The target is a 4'-phosphopantetheinyl transferase domain-containing protein from Halomonas.

Target sequence: MAGLATVPVGIDIEHTRSRHRDRIEELIEFLPEAIVRRAILESADPLDSFYRAWTLHEALFKLDSLCGSTPGHVLETRLSRLLPDGDVQAWQWQHEGWTLSLCSHQRRLVIHSLPRLAIKESWLPSQTLPQ

Starting minibinder: HLRYRRRPVDADAVARRAERIQELAERGEGIDPSRILLIIVEANGNAAYFIIVLSRRVLGRPRIVELRVRPDGSISAYEEDPRSSYFPRIFDR

Predicted complex (target, then binder):
């Protein structure tokens, strides 16, 4: 592994703004994939689910940019790339109103976190979204 | 639309700040979620450390600082240009 080039990683973190709770149906219309919009509306907490989707879009945008692509903006990314036959893997963490998404083309990343993150019930899991 | 950009920063200064934040987190004292995340990412025997240094800059948006540690022990750090990652305006209201 000597000389291994930097592994590009897209990462985004956001704090949920509660004022958006009443606007979820409006906000999801920015998201390009109907399957994603449906999953958000059907989730137990649409606001948290929206932030999971949005931070993945941001992370993908950053990953593409770091890998030499030049997407026009965040909304040109597609979460369907995270499906098992896709080219990107992602990990998420959500705690006390914070949502973090991390993504990479490298499939064998090992994610460790600070002890504060370990207090949380869940880690940044790989996420598979329906088609 | 804005392109995603990063700029190099003083890696030693970032590492020292990350160590202070990690120490506070391990003691459980005064942890401000907006200031901390150190995520250790390993790939094929290489470790990459991602330090999210959150600040209340312009409209309270998080700013990500990345610290990388290479197998030979050298480090580099980059911070996001605040103008290069951009929410749709509707989120800011």
């Amino acid at each position: 592994m000597a000389g291994l080039a930097t592994v590009p990683v897209g990462i985004d973190i956001e704090h949920t703004r509660s004022r958006h709770r009443d606007r979820i149906e409006e906000l999801i219309e920015f998201l390009p994939e109907a399957i994603v919009r449906r999953a958000i509306l059907e989730s137990a907490d649409p606001l948290d689910s929206f932030y999971r989707a949005w931070t993945l879009h941001e992370a993908l945008f950053k990953l593409d940019s770091l890998c030499g692509s030049t997407p026009g903006h965040v909304l040109e990314t597609r979460l369907s790339r995270l499906l098992p036959d896709g080219d990107v893997q992602a990990w998420q963490w959500q705690h006390e109103g914070w949502t973090l998404s991390l993504c990479s083309h490298q499939r064998r990343l090992v994610i460790h976190s600070l002890p504060r993150l370990a207090i949380k019930e869940s880690w940044l899991p790989s996420q598979t979204l329906p088609q | 639309h804005l392109r995603y950009r990063r700029r190099p920063v003083d890696a030693d200064a970032v590492a020292r700040r990350a160590e202070r934040i990690q120490e506070l987190a391990e003691r459980g004292e005064g942890i401000d979620p907006s200031r901390i995340l150190l995520i250790i990412v390993e790939a094929n025997g290489n470790a990459a450390y991602f330090i999210i240094v959150l600040s209340r800059r312009v409209l309270g948006r998080p700013r990500i600082v990345e610290l990388r540690v290479r197998p030979d022990g050298s480090i580099s750090a980059y911070e996001e240009d605040p103008r290069s990652s951009y929410f749709p305006r509707i989120f800011d209201r």

All structures and binding outcomes here are computed predictions, and none has been measured.

Trial 1 makes L38E and F87Y in the starting design, the first template. The variant's predicted affinity is far lower. Binder Leu38, on a strand, originally rests against target Leu114, and helical Phe87 against target Glu14 and Trp54. The variant cannot be placed reliably, so its contacts are unknown, though a carboxylate seems a poor partner for leucine.

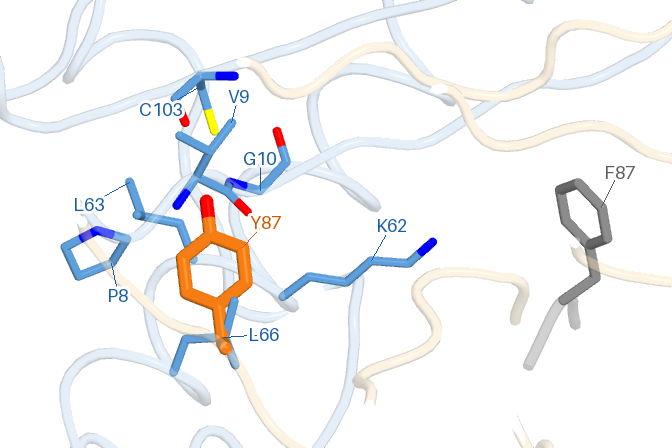
F87Y overlaid on the earlier pose near target Lys62, Leu63 and Leu66, with the old side chain gray, the new orange and target residues blue. Here and below, any dashes link polar atoms that lie close in one sampled model; the text follows the consensus of the predictions, so the two can differ.

In trial 2, the modelled interface after I40V and A48R is more stable. Binder Val40 keeps its strand's backbone hydrogen bond to target His112 and adds packing there. On the next strand, Arg48 reaches where alanine did not, touching target Val7 and hydrogen bonding to its backbone. The pose also shifts, so neither mutation can be credited alone. This becomes the template.

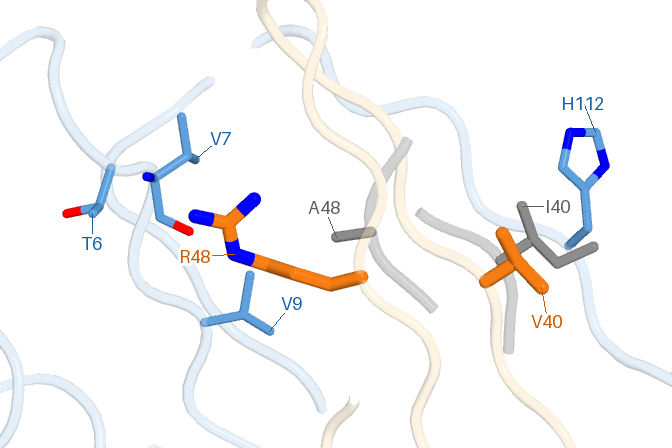
I40V and A48R beside target Thr6, Val7, Val9 and His112.

Trial 3 introduces P8E, L38P, L54K and R56E, and predicted affinity is compromised. Binder Pro38, lacking an amide hydrogen, loses leucine's backbone bond to target Leu114 and lies against target Ile11 and Leu100 in a shifted pose. Binder Lys54 gives up leucine's contact with target Trp98, while positions 8 and 56 remain unengaged. Disturbed strand pairing is a likely cause.

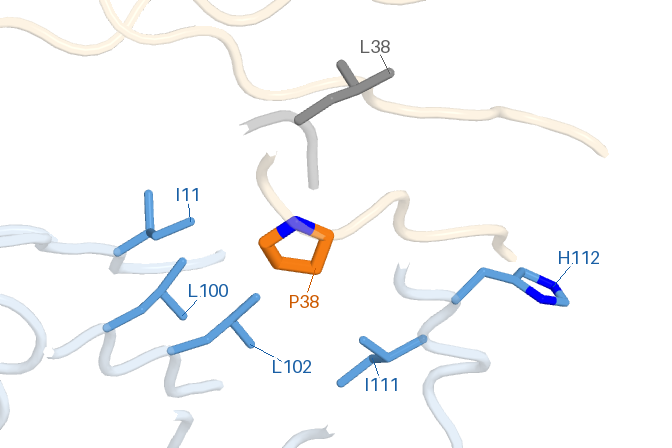
L38P, with the old binder overlaid on the new pose, near target Ile11, Leu100 and His112.

Trial 4, with R68H and R89E, is classed as enhancing predicted affinity. The binder's strand residue His68 settles against target Thr6, which arginine only grazed. Its helical Glu89 gains a contact with target Phe30, presumably through the side chain's carbon atoms. Either may help, and both pass into the template.

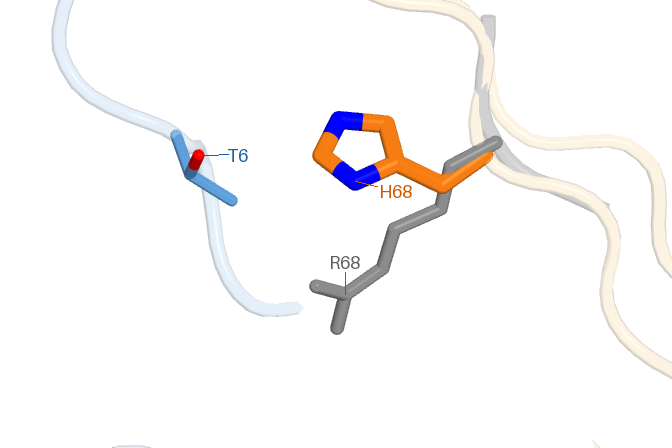
R68H beside target Thr6.

Trial 5 combines R3Q, Y4D, I31Y and S85E, and computed affinity is far below the template's. All four binder loop positions end up without steady contacts as the pose moves. Tyr4 had covered target Phe61, Lys62, Ser65 and Leu66, and Ile31 had touched target Leu114. A short, charged aspartate probably cannot replace the ring's broad packing surface.

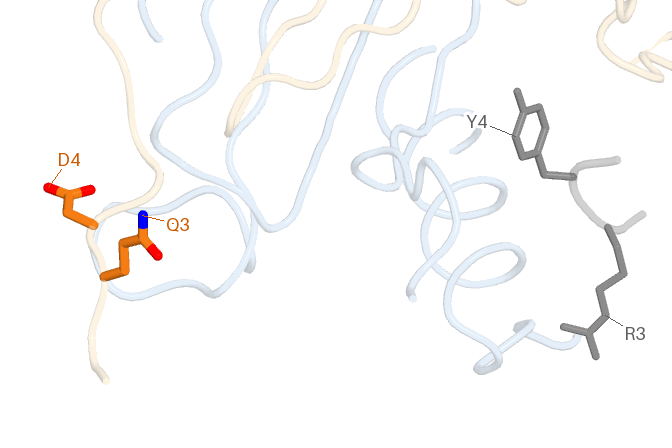
Y4D and R3Q, with the old binder overlaid on the new pose and no target residue close enough to draw.

After Q22R and I90Y in trial 6, the modelled interface is much less stable. Binder Ile90, in the second helix, fitted among target Leu27, Phe30, Phe50 and Trp54, but Tyr90 retains only Phe30. Binder Arg22, in the first helix, merely brushes target Leu114, where glutamine packed. The shifted pose also costs binder Tyr4 contacts, so the loss may reflect overall placement.

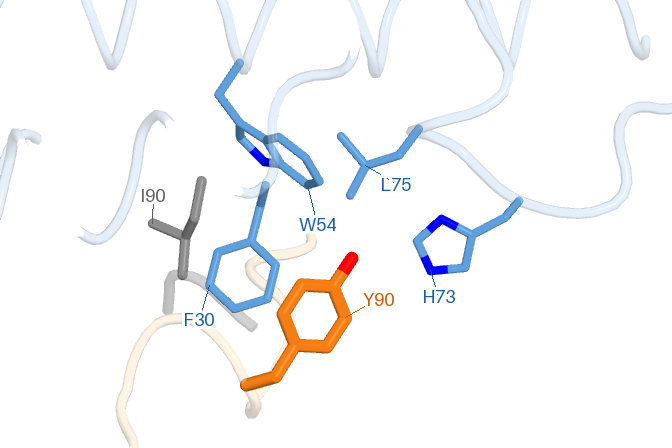
I90Y, with the old binder overlaid on the new pose, near target Phe30, Trp54, His73 and Leu75.

Introduced in trial 7, E19R and Q22R leave predicted affinity about the same. Binder position 19 stays clear of the target, and Arg22 lies against target Leu114 as glutamine did, plausibly because both have aliphatic stems. Arg22 can evidently be tolerated, but the template stays unchanged.

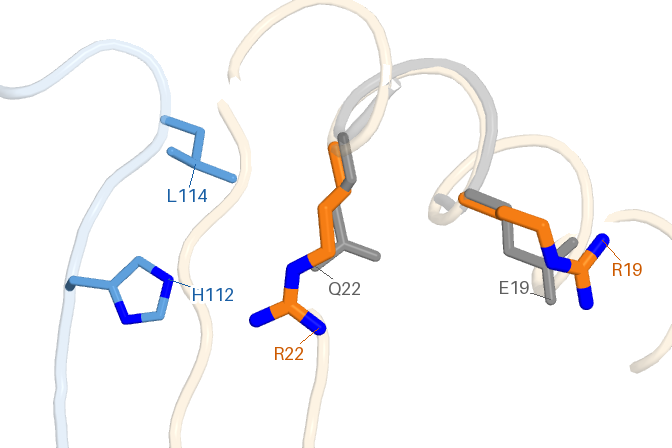
Q22R and E19R with target His112 and Leu114.

Trial 8, with Y4I and S34A, strongly reduces predicted affinity. In an altered pose, binder Ile4 holds none of tyrosine's contacts along the target helix from Phe61 to Leu66. Binder Ala34 loses only a faint touch on target Glu96. Position 4 is the likelier cause, suggesting that hydrophobicity alone is insufficient there.

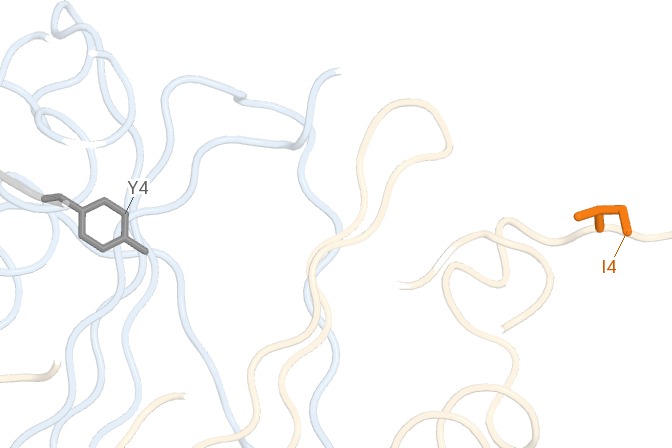
Y4I, with the old binder overlaid on the new pose and no target residue near enough to show.

For trial 9, the A25Y and L37K variant has a far lower expected affinity. In the template, binder Ala25 sits against target Leu114, and binder Leu37 against target His95, Pro115 and Leu117. No dependable pose emerges, so crowding by tyrosine and a misplaced lysine charge remain conjectures.

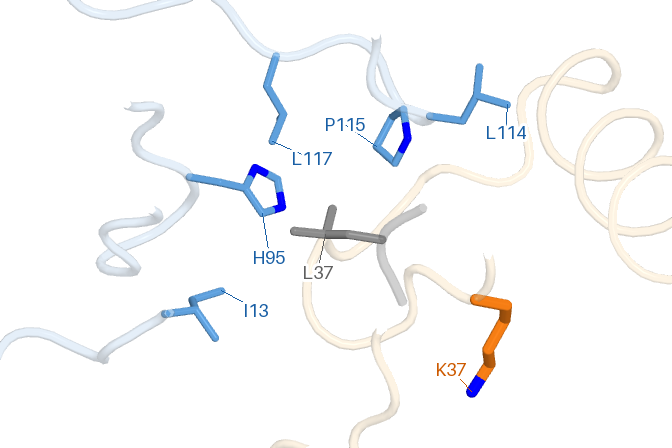
L37K overlaid on the earlier pose near target His95, Pro115 and Leu117.

In trial 10, F87L and R93K leave the modelled interface much less stable. Binder Phe87 lay among target Phe30, Trp54, His73 and Leu75, whereas leucine moves toward Glu14 and Tyr51, keeping only Trp54 of that group. The binder's terminal Lys93 loses arginine's salt bridge to target Glu26 and backbone-mediated bonds to Arg19 and His20. Conserving chemical class seems insufficient here.

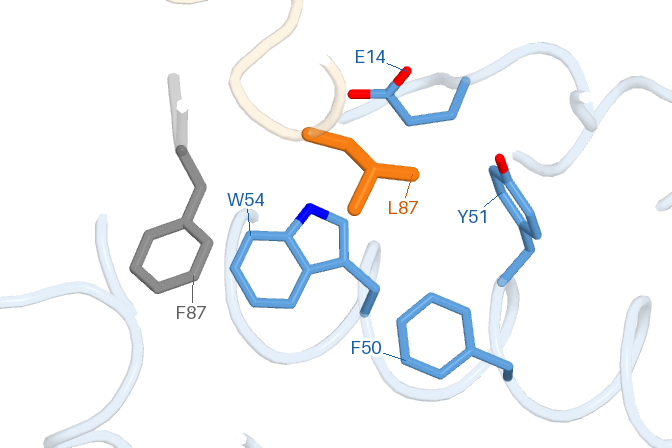
F87L, with the old binder overlaid on the new pose, near target Glu14, Tyr51 and Trp54.

Trial 11 brings in I39Y and V41N, which severely compromise predicted affinity. On the binder's pairing strand, Ile39 contacted target Leu100 and Ser113, and Val41 target Leu109 and Ile111. Now Tyr39 bonds to the backbone of target His112 and Asn41 to that of Val110. The strand appears to slip out of register, perhaps because bulky or polar groups fit this hydrophobic face poorly.

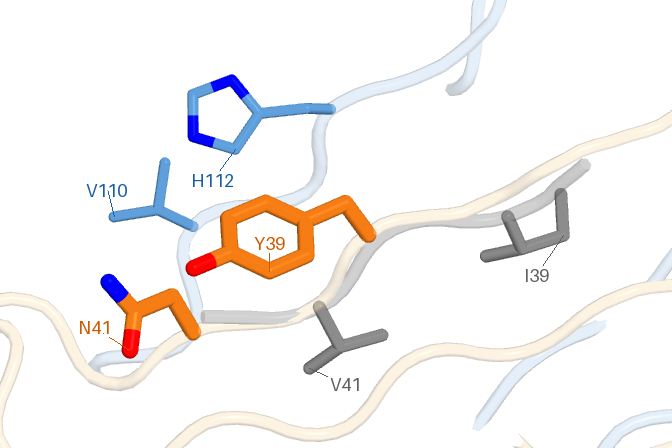
I39Y and V41N, with the old binder overlaid on the new pose, beside target Val110 and His112.

Trial 12, comprising R6F, E80L, I90M and R93V, sharply reduces computed affinity. Binder Phe6 loses arginine's contact with target Leu66, and binder Met90 keeps only target Phe30. Binder Leu80 and Val93 cannot form the former salt bridges to target Lys62 and Glu26, respectively. Added hydrophobicity apparently does not compensate.

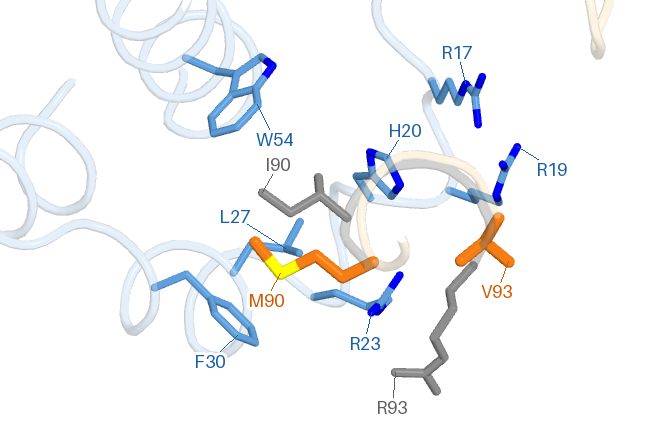
I90M and R93V near target Arg19, His20, Leu27 and Phe30.

With N44Q and I90L in trial 13, predicted affinity is far lower than the template's. Binder loop position 44 is marginal before and after. Binder Leu90 retains target Leu27 and Phe30 but loses Phe50, Trp54 and the backbone bond to His20. Leucine's different branching may fit less well, though distant contacts with target Leu114 also vanish.

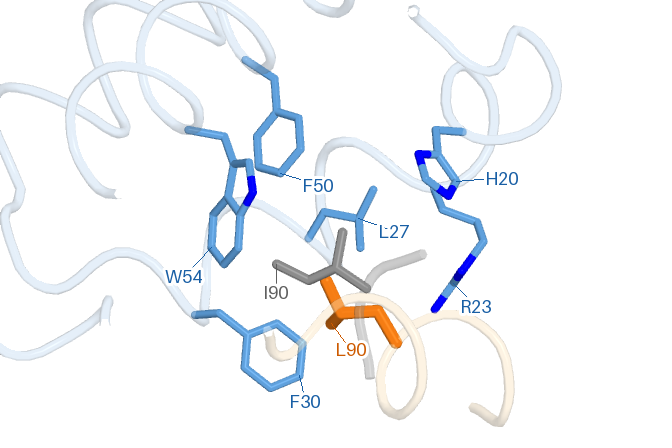
I90L among target His20, Leu27, Phe30, Phe50 and Trp54.

The modelled interface after trial 14's Y4F, L38I, R48A and I90L is much less stable. Binder Phe4 keeps only target Leu66, and binder Ile38 loses the backbone bond to target Leu114. Binder Ala48 no longer reaches target Val7 or Val9, and binder Leu90 disengages. With losses so widespread, no single cause stands out.

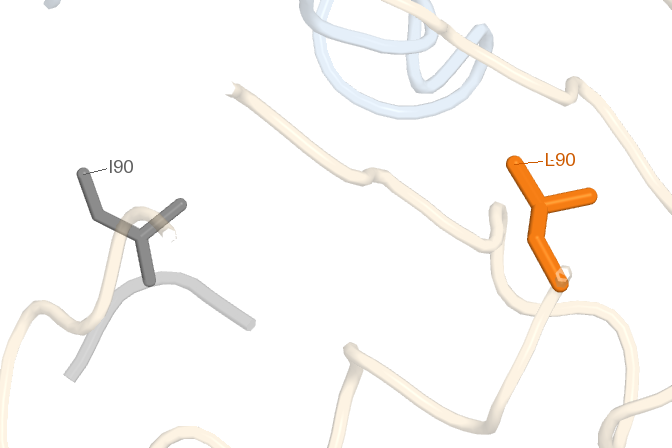
I90L, with the old binder overlaid on the new pose and no target residue within drawing range.

Introduced together in trial 15, V41F, R48M, P62L and F91I greatly weaken predicted binding. In the template, binder Val41 and Arg48 meet the target's strands, Pro62 rests on target Ile13 and Trp98, and Phe91 on target Arg17, Tyr51 and Trp54. The variant's placement is too uncertain to show which mutation matters.

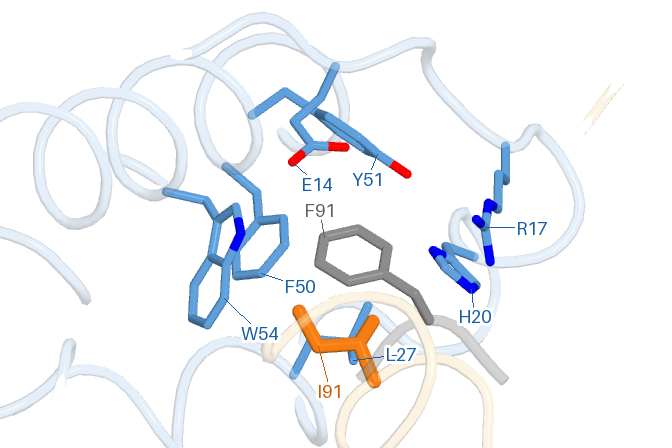
F91I near target Arg17, Tyr51 and Trp54.

Trial 16, with P33S and F87R, is classed as strongly reducing predicted affinity. Binder loop residue Ser33 trades proline's contacts with target His95 for Pro115. Binder Arg87 leaves the aromatic patch around target Trp54 and forms a salt bridge with target Glu14, but also approaches the like-charged Arg17. That bridge seems poor compensation for lost ring packing.

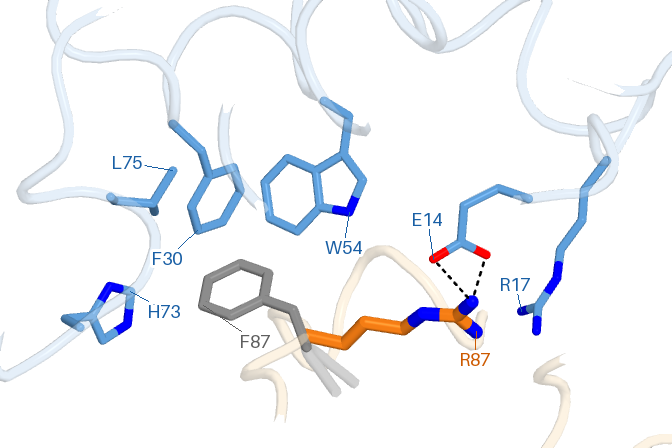
F87R near target Glu14, Arg17, Phe30 and Trp54.

In trial 17, the I52W and P62R variant's computed affinity is far lower. Binder Trp52 keeps isoleucine's contact with target Ile13 and adds Trp98, while binder Arg62 keeps Trp98 but loses Ile13. The pose and strand pairing shift, suggesting that two larger side chains crowd this spot.

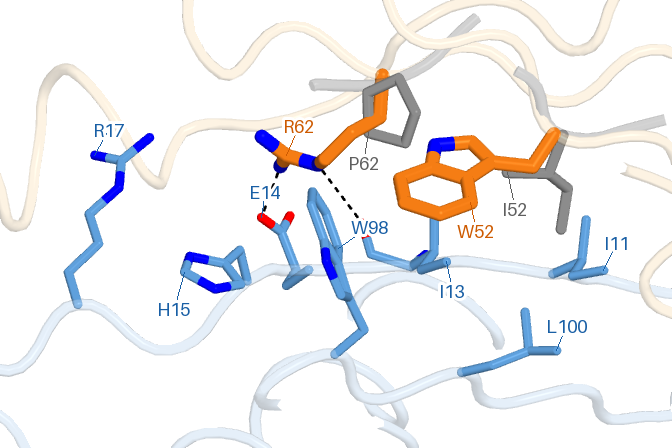
P62R and I52W around target Ile13 and Trp98.

After V41P and E80A in trial 18, the predicted interface is much less stable. Binder Val41 had packed against target Leu109 and Ile111, and binder Glu80 had paired with target Lys62. No trustworthy pose is available, but proline could distort the strand, and alanine cannot make a salt bridge.

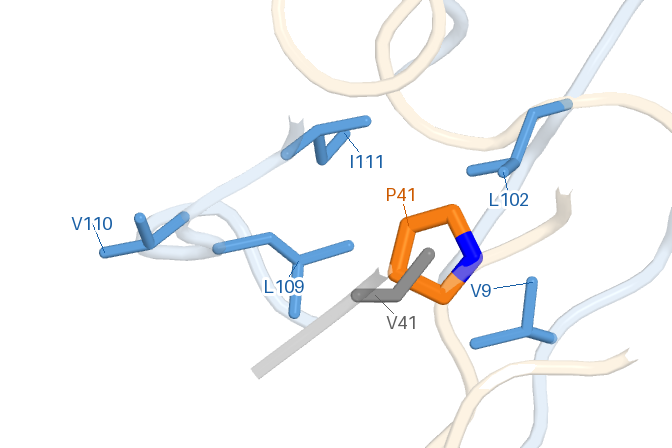
V41P overlaid on the earlier pose near target Leu109, Val110 and Ile111.

Trial 19 introduces Q22R, L24R, I75R and I90Y, and predicted affinity is improved. Binder Arg22 stays against target Leu114. Binder Tyr90 contacts target Phe30, Trp54, His73 and Leu75 and hydrogen bonds to His73, which isoleucine's side chain cannot do. Trial 6 differs only in lacking L24R and I75R, so that pair accounts for the reversal. Neither position has steady target contacts, leaving the mechanism unexplained. This becomes the template.

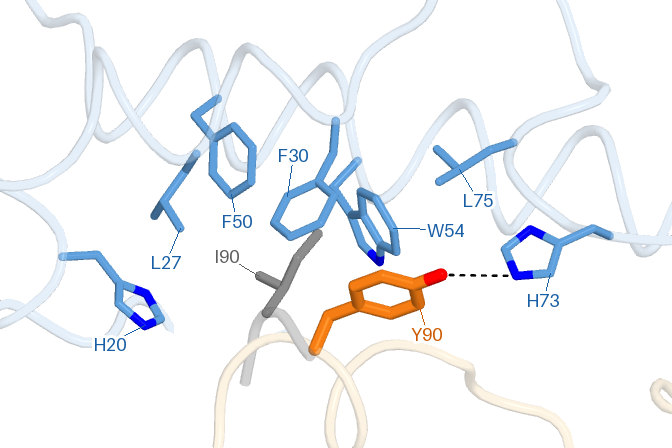
I90Y among target Phe30, Trp54, His73 and Leu75.

The best design is that of trial 19, predicted to bind far better than the start, with a confidently modelled interface. It carries Q22R, L24R, I40V, A48R, R68H, I75R, R89E and I90Y.

Final sequence: HLRYRRRPVDADAVARRAERIRERAERGEGIDPSRILLIVVEANGNARYFIIVLSRRVLGRPRIVELHVRPDGSRSAYEEDPRSSYFPEYFDR

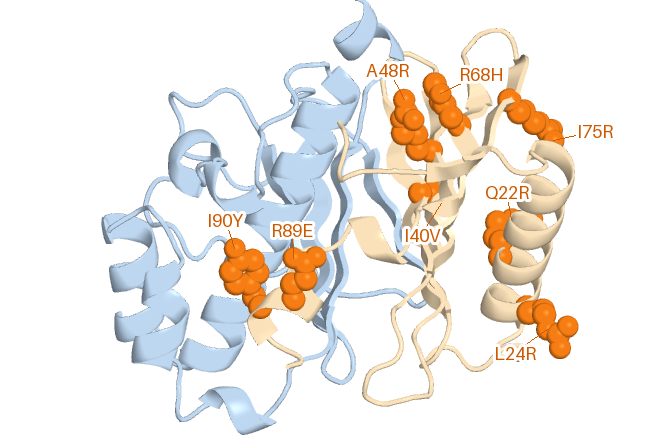
The whole final complex, with the target pale blue, the binder pale orange and side chains that differ from the start as orange spheres.

The predictions favor a binder strand whose positions 38, 40 and 42 pair through the backbone with target Leu114, His112 and Val110. Aliphatic side chains suit binder positions 37 to 41, and variants placing proline, charge or aromatic bulk there fare poorly. Nearby, binder Ile52 and Pro62 cover target Ile13, while Arg48 and His68 engage the target segment from Thr6 to Val9.

They also favor aromatic rings at binder positions 87 and 91, around target Trp54. Position 90 accepts isoleucine or, alongside Arg24 and Arg75, tyrosine. Binder Tyr4 against the target helix bearing Leu66, and binder Glu80 opposite target Lys62, are worth keeping. Since every trial combines mutations, these preferences are inferences, but the models argue against removing those rings, crowding target Ile13 or disturbing the strand's register.